Engineer: The target is sigma-70 region 2 from Sphingobacterium nematocida.

Target sequence: MIVKTNMPTTIDTYWDKFLNGDKFAFEQIYRSLVPQLYEYGMRHYKDETLVRDAIQDVFVKFWESRAKLKNITSPKHYLLVAMKKRP

Starting nanobody, numbered sequentially along its chain: QVQLVESGGGLVQAGGSLRLSCAASGRSLELYTLGWFRQAPGKEREIVGAISWSDGSTYYADSVRGRVTISRDYAQNTVYLQMNSLKPEDTAVYYCAAWLGLGFGGPPRAEDARYWGQGTQVTVSS

Predicted structure:
């Protein structure tokens, strides 16, 4: 059985730079996760405008809180939880 | 929260020029692209042009390319739309908008905007 090499995700590639305030890294992480957050949001809200607004709002808070995030294991899961907690 | 306030609209003769201003305030402005959309009566909002707050990269719609320039003033937190060689078909309400993003993968869409200004009327007479 041939084991395929593991490829770093976009998040793995840009995580340290994001934590250090690199806006390009932030955008790469944002773009990589938007489709999954959009699918999640559409299942729960059924309103494209609310979903798009929610995604942007949670990502801005994600940026602002980055000093607290260095040890999280799943940025995607963290953001999905943030989407769920929005009123 | 981001607040956007447009000014500078008015009546101008065809061939003339007008400069619109969008004063921005709020947190984390450096993450946003700011841009201008316009809406003529009976039509949907369409992109005019946009500028990244942080790096100054720009986008211009084909319908206005060569006639408009977008610039920014960090000291006043203001984005400007300079419009030259105005035509009657440029008559519209012009809206400032803001959305997350630092670069452009295609034409900005109105549905992606998170914040909108109130709009300012531009009327171009023949």
């Amino acid at each position: 059985m041939i084991v395929k090499t593991n490829m770093p995700t976009t998040i793995d590639t840009y995580w340290d730079k994001f934590l250090n305030g690199d806006k390009f890294a932030f955008e790469q992480i944002y773009r990589s996760l938007v489709p999954q957050l959009y699918e999640y949001g559409m299942r729960h809200y059924k309103d494209e405008t609310l979903v798009r607004d929610a995604i942007q709002d949670v990502f801005v808070k994600f940026w602002e809180s980055r000093a607290k995030l260095k040890n999280i294991t799943s940025p995607k899961h963290y953001l999905l939880v943030a989407m769920k907690k929005r009123p | 929260q981001v607040q956007l306030v447009e000014s500078g609209g008015g009546l101008v003769q065809a061939g003339g020029s007008l400069r619109l201003s969008c004063a921005a305030s709020g947190r984390s402005l450096e993450l946003y692209t700011l841009g201008w959309f316009r809406q003529a009566p009976g039509k949907e909002r369409e992109i005019v042009g946009a500028i990244s707050w942080s790096d100054g990269s720009t986008y211009y719609a084909d319908s206005v390319r060569g006639r408009v320039t977008i610039s920014r003033d960090y000291a006043q937190n203001t984005v400007y739309l300079q419009m030259n060689s105005l035509k009657p078909e440029d008559t519209a309400v012009y809206y400032c908008a803001a959305w997350l993003g630092l670069g452009f993968g295609g034409p900005p869409r109105a549905e992606d905007a998170r914040y909108w200004g109130q709009g300012t009327q531009v009327t171009v007479s023949s």

Analyst: All structures and binding outcomes here are model predictions, not measurements.

Engineer: Should the R27N variant bind worse than the starting design?

Analyst: Yes, it is predicted to bind far worse. The binder's Arg27, in CDR1, forms a salt bridge with the target's Glu64, which the shorter, neutral asparagine only grazes. Binder Arg114 also loses its bridge to target Asp53. Binder Phe104 gains contact with target Ile55, but that apparently cannot replace the charge pairs. The start remains the working design.

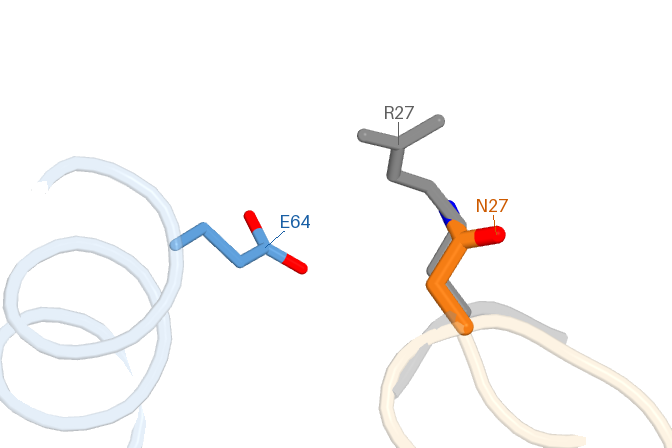
R27N beside target Glu64, with the old side chain gray, the new one orange and target residues blue. Throughout, dashed lines are the polar contacts of just the one model drawn; the text counts only contacts that most of the models share.

Engineer: Is Y115K bad news for binding?

Analyst: Yes, very bad news in the prediction. The binder's Tyr115, in CDR3, only brushes target Asp57, yet with lysine there the model cannot place the binder confidently. So faint a contact doesn't explain the loss.

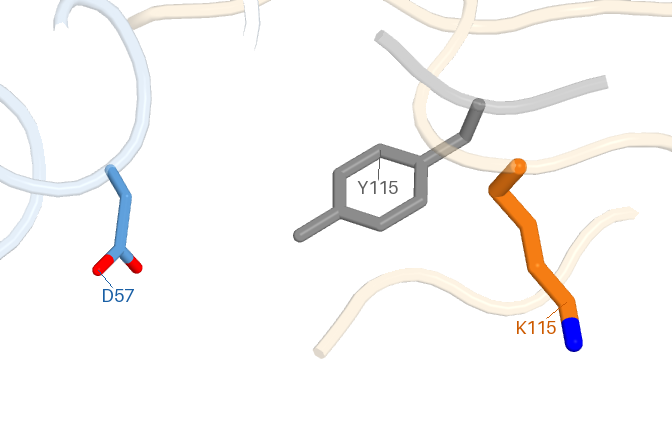
Y115K, with target Asp57.

Engineer: Is binding diminished in the R114F variant?

Analyst: Yes, predicted binding is greatly diminished. The binder's Arg114, in CDR3, rests against target Asp53 and forms salt bridges with both Asp53 and Asp57. Phenylalanine has no charge to offer that acidic pair, which may be why no reliable pose emerges.

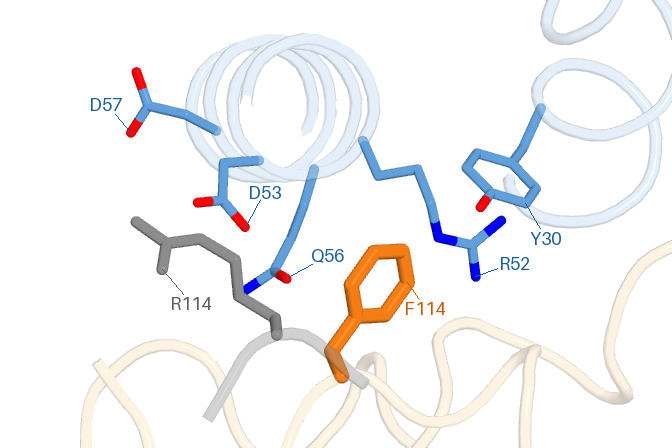
R114F, with target Tyr30, Arg52, Asp53, Gln56 and Asp57.

Engineer: Does E111N tend to improve binding or spoil it?

Analyst: It seems to do neither in the model. The binder's Glu111, in CDR3, hardly reaches target Arg52, and asparagine merely skims Glu48, Thr49 and Arg52. Elsewhere the loop gains contacts with target Tyr30 and Ile55, while binder Glu30 leaves target Lys23. Position 111 looks peripheral, and the edit is not kept.

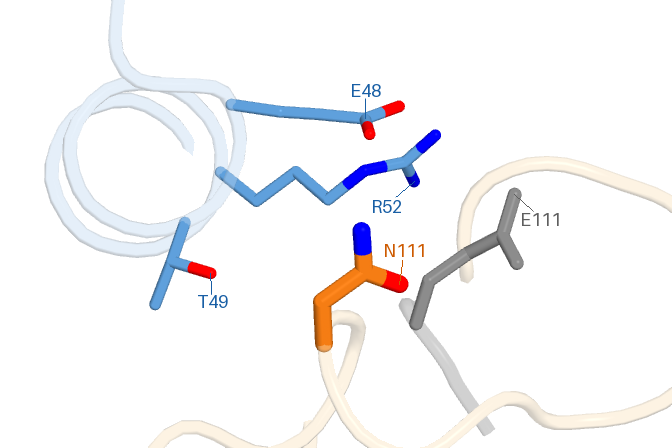
E111N, with target Glu48, Thr49 and Arg52.

Engineer: How is binding affected by S28N/R114K?

Analyst: It isn't, really, according to the prediction. In the binder's CDR1, Asn28 makes the hydrogen bond to target Glu64 that serine made. Binder Lys114 gives up target Asp53 but still pairs with Asp57 and lies against Gln56, while binder Phe104 picks up Ile55 and Gln56. Each edit preserves the essential chemistry, which plausibly explains the tie. The working design stays as it is.

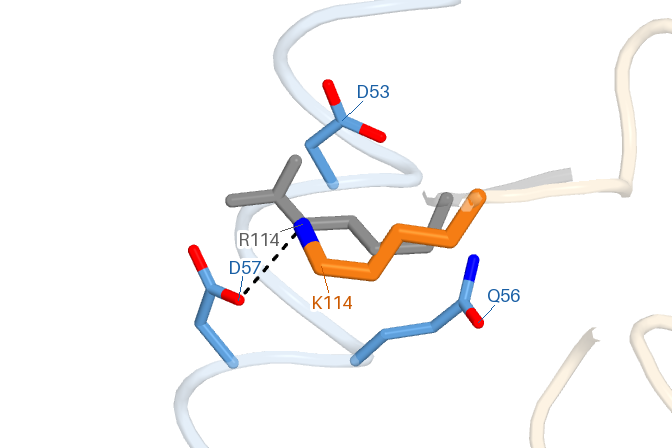
R114K, with target Asp53, Gln56 and Asp57.

Engineer: Should R27K/R114S bind worse than the working design?

Analyst: Yes, far worse by prediction, with no dependable pose. Both binder arginines made salt bridges, Arg27 to target Glu64 and Arg114 to target Asp53 and Asp57. Lysine keeps the first charge, while serine removes the second. I suspect the serine, given R114F, but this pair cannot separate the two.

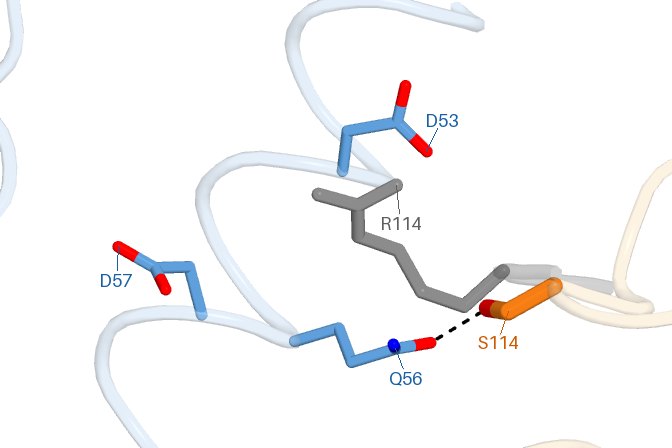
R114S, with target Asp53, Gln56 and Asp57.

Engineer: Is L102R bad news?

Analyst: Neither good nor bad, as modelled. The binder's Leu102, in CDR3, touches target Lys23 and hydrogen-bonds through its backbone to target Glu27. Arginine instead lies along Glu27 and forms a salt bridge, but also comes near the target's positive Arg31. Attraction and repulsion may roughly cancel, and leucine stays.

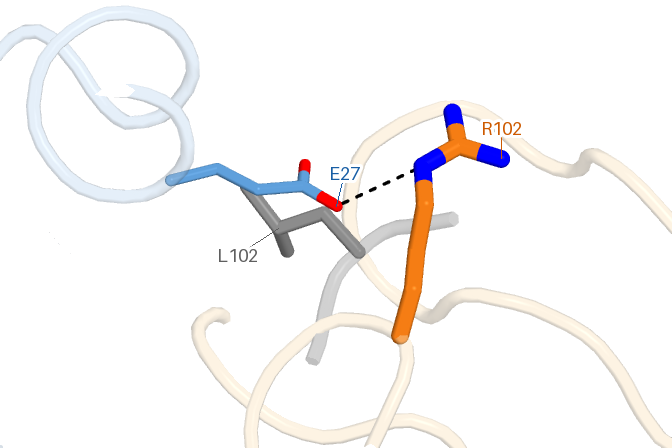
L102R, with target Glu27 and the old binder laid onto the new pose.

Engineer: Is binding diminished with E111S/R114F?

Analyst: Yes, the computed binding falls sharply. Binder Ser111 makes no lasting contact, though the glutamate had little to lose. This time there is a pose to inspect: binder Phe114 sits against target Asp53 and Gln56, without either salt bridge. Binder Glu30 gains a hydrogen bond to target Trp63. Since R114F is just as damaging alone, packing seems a poor substitute for charge here.

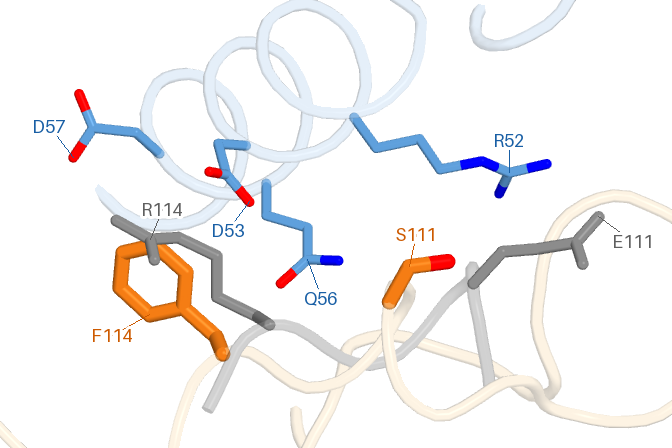
E111S/R114F, with target Arg52, Asp53, Gln56 and Asp57.

Engineer: Does L31M/L102F improve binding or spoil it?

Analyst: Neither, the model suggests. The binder's Leu31, in CDR1, nestles against target Phe26, Val60 and Trp63, and methionine keeps only the two aromatics. Binder Phe102 spreads over target Phe26, Glu27 and Tyr30, with a backbone hydrogen bond to Arg31. Meanwhile binder Glu30 loses target Lys23, and binder Leu100 loses target Val60. Contacts seem traded rather than added, and neither edit is kept.

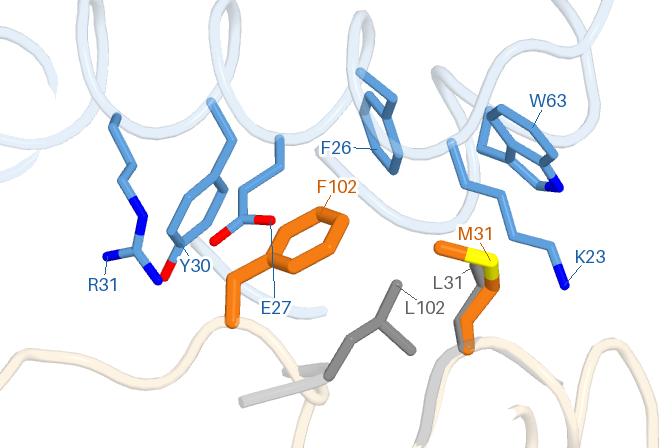
L31M/L102F, with target Lys23, Phe26, Glu27, Tyr30, Arg31 and Trp63, and the old binder laid onto the new pose.

Engineer: How does L31V affect binding?

Analyst: Positively, in the prediction. The binder's Val31 also keeps target Phe26 and Trp63 and lets go of Val60. With this smaller side chain, binder Ser28 now rests against target Glu64, and binder Glu30 hydrogen-bonds to target Trp63. My inference is that valine still suits the hydrophobic patch while letting CDR1 settle closer. This becomes the working design.

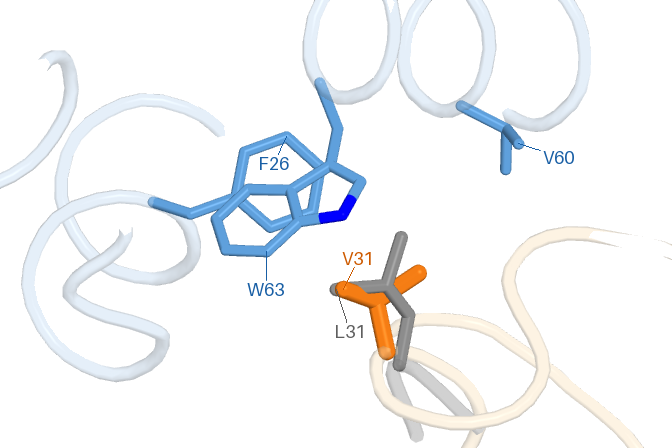
L31V, with target Phe26, Val60 and Trp63.

Engineer: Should E30W/W53Y bind worse than that design?

Analyst: Yes, it is expected to bind much worse. Binder Trp30 touches target Lys23 and Trp63 but lacks the glutamate's hydrogen bond to Trp63. In CDR2, the binder's Trp53 covered target Lys23, Phe26 and Glu27, whereas tyrosine scarcely reaches Lys23. Binder Arg114 also loses its bridge to target Asp53, although binder Phe104 gains target Arg52. Either edit, or their combination, could be responsible.

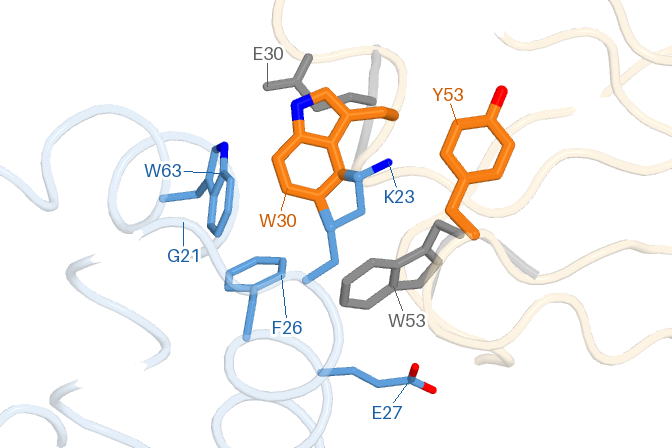
E30W/W53Y, with target Gly21, Lys23, Phe26, Glu27 and Trp63.

Engineer: Is R114F bad news now that Val31 is in place?

Analyst: Yes, it again brings a large predicted loss, and the binder has no trustworthy pose. The change in CDR1 apparently cannot make up for removing the binder's salt bridges to target Asp53 and Asp57.

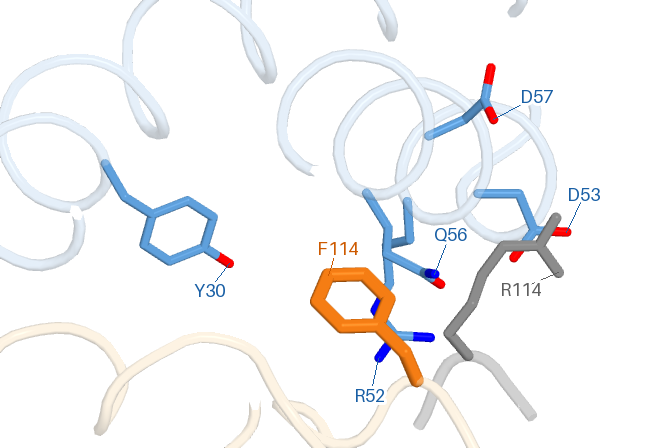
R114F, with target Tyr30, Arg52, Asp53, Gln56 and Asp57.

Engineer: Is binding diminished in S54G/L100H?

Analyst: Yes, severely in the model, which finds no convincing placement. The binder's Ser54, in CDR2, hydrogen-bonds to target Glu27, and glycine has no hydroxyl to do so. Binder Leu100, in CDR3, fits against target Tyr30, Gln56 and Val60, with a backbone hydrogen bond to Gln56. The more polar histidine may suit that largely nonpolar spot poorly, but the two effects are not separated.

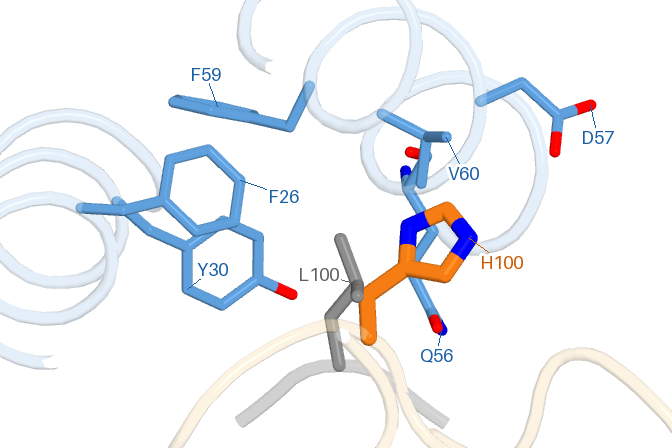
L100H laid onto the earlier design's pose, with target Phe26, Tyr30, Gln56, Asp57, Phe59 and Val60.

Engineer: Does W53I/Y115K tend to improve or spoil binding?

Analyst: It is predicted to spoil it badly. Of the tryptophan's three partners, binder Ile53 keeps only target Glu27, and binder Lys115 holds no stable contact. Binder Arg114 slips from target Asp53 toward Gln56, and binder Ser28 no longer lies against target Glu64. Y115K was already very harmful alone, so the isoleucine need not be at fault.

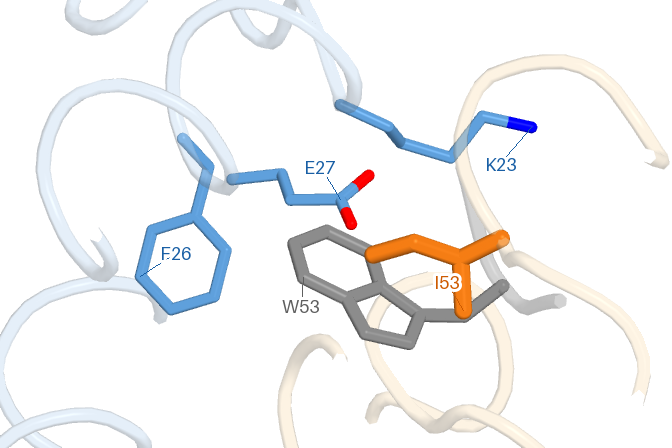
W53I, with target Lys23, Phe26 and Glu27.

Engineer: How is binding affected by W53K?

Analyst: Hardly at all, as computed. Binder Lys53 gives up the tryptophan's packing and just grazes target Lys23, while binder Glu30 gains packing against target Trp63. So the large ring looks dispensable despite its contacts, which points toward the accompanying edits in the earlier pairs. The working design is unchanged.

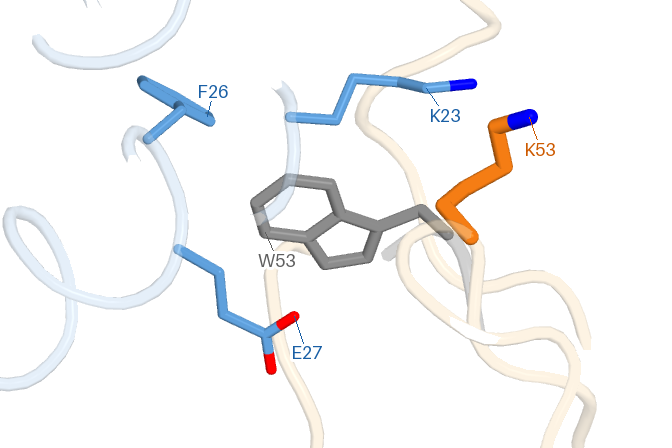
W53K, with target Lys23, Phe26 and Glu27.

Engineer: Should W53Y/G101K bind worse than the working design?

Analyst: No, the prediction is that it binds better. Binder Tyr53 rests only on target Lys23. In CDR3, the binder's Gly101 barely reached target Glu27, but lysine forms a salt bridge with it and a backbone hydrogen bond to target Tyr30, despite the nearby positive Arg31. Binder Leu102 also gains target Val34 and Gln56. The new charge pair is a plausible cause, though no variant isolates it. Both edits join Val31 in the working design.

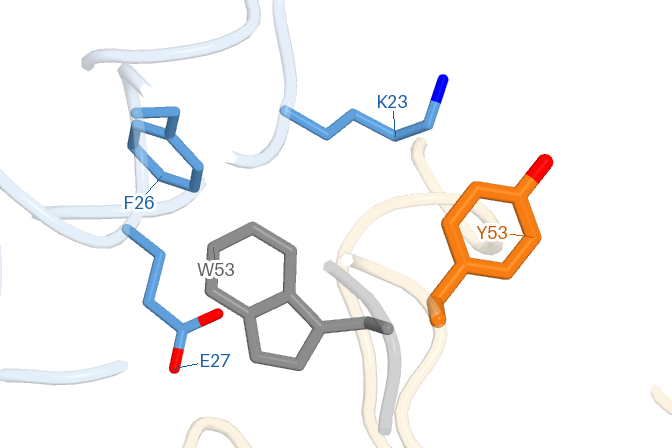
W53Y, with target Lys23, Phe26 and Glu27.

Engineer: Is S54Y/L100Q bad news?

Analyst: Yes, predicted binding drops steeply, and the pose is uncertain. Tyrosine is much bulkier than the binder's Ser54, which bonded to target Glu27. Glutamine puts a polar amide where binder Leu100 met target Tyr30, Gln56 and Val60. These two positions again change together, so I cannot say which matters more.

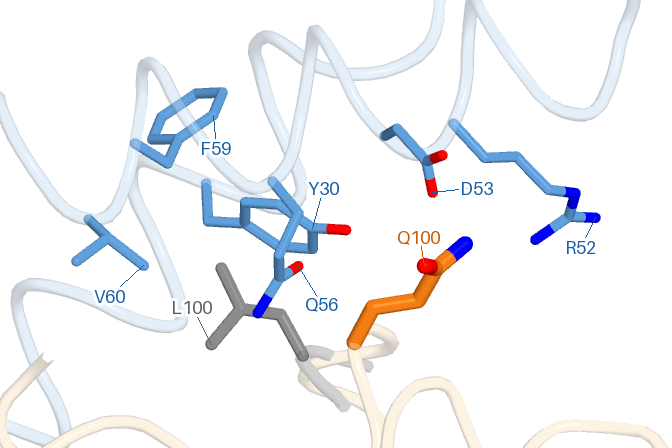
L100Q, with target Tyr30, Arg52, Asp53, Gln56, Phe59 and Val60.

Engineer: Is binding diminished by S28T?

Analyst: No, it is expected to stay about the same. Binder Thr28 keeps the serine's hydrogen bond and packing with target Glu64 and, with its extra methyl group, also touches Val60 and Trp63. Those added contacts bring no clear predicted gain, so serine stays.

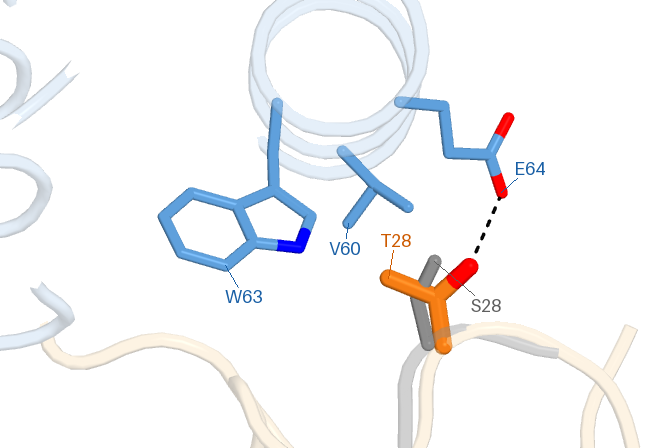
S28T, with target Val60, Trp63 and Glu64.

Engineer: Which design comes out best overall?

Analyst: The one carrying L31V/W53Y/G101K. It is predicted to bind better than the start, and its modelled interface is confident.

Final sequence: QVQLVESGGGLVQAGGSLRLSCAASGRSLEVYTLGWFRQAPGKEREIVGAISYSDGSTYYADSVRGRVTISRDYAQNTVYLQMNSLKPEDTAVYYCAAWLKLGFGGPPRAEDARYWGQGTQVTVSS

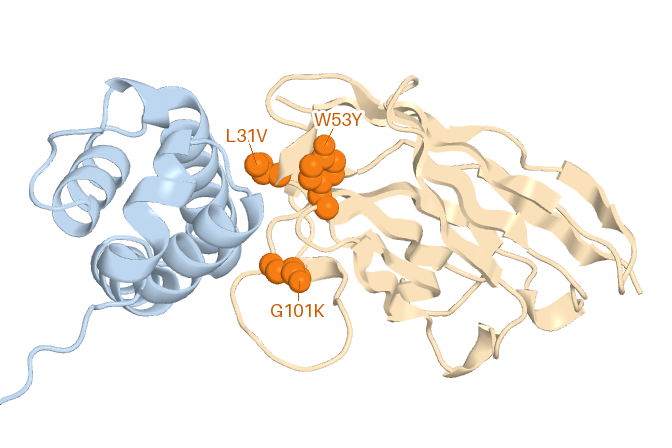
The whole final complex, with the target pale blue, the binder pale orange and side chains that differ from the start as orange spheres.

Engineer: What does this target want from a binder?

Analyst: The predictions favor positive side chains facing the acidic residues on its helices. Binder Arg114 pairs with target Asp53 and Asp57, binder Arg27 with Glu64, and binder Lys101 with Glu27. The evidence is firmest at 114, where lysine is tolerated in one pair but every variant with a neutral residue fares far worse. Added charge does not always help, as Arg102 shows near the target's Arg31.

Between the charges, the predictions favor modest hydrophobic side chains: binder Val31 against target Phe26 and Trp63, and binder Leu100 against target Tyr30, Gln56 and Val60. Small hydrogen-bonding residues fit at binder position 28, facing Glu64, and at 54, facing Glu27. Binder positions 53, 102 and 111 appear more forgiving.

They argue against removing the charge at binder position 27 or 114, against lysine at 115, and against changing Ser54 and Leu100 together. Tryptophan at binder position 30 is also suspect, and extra contacts alone are no assurance of better predicted binding.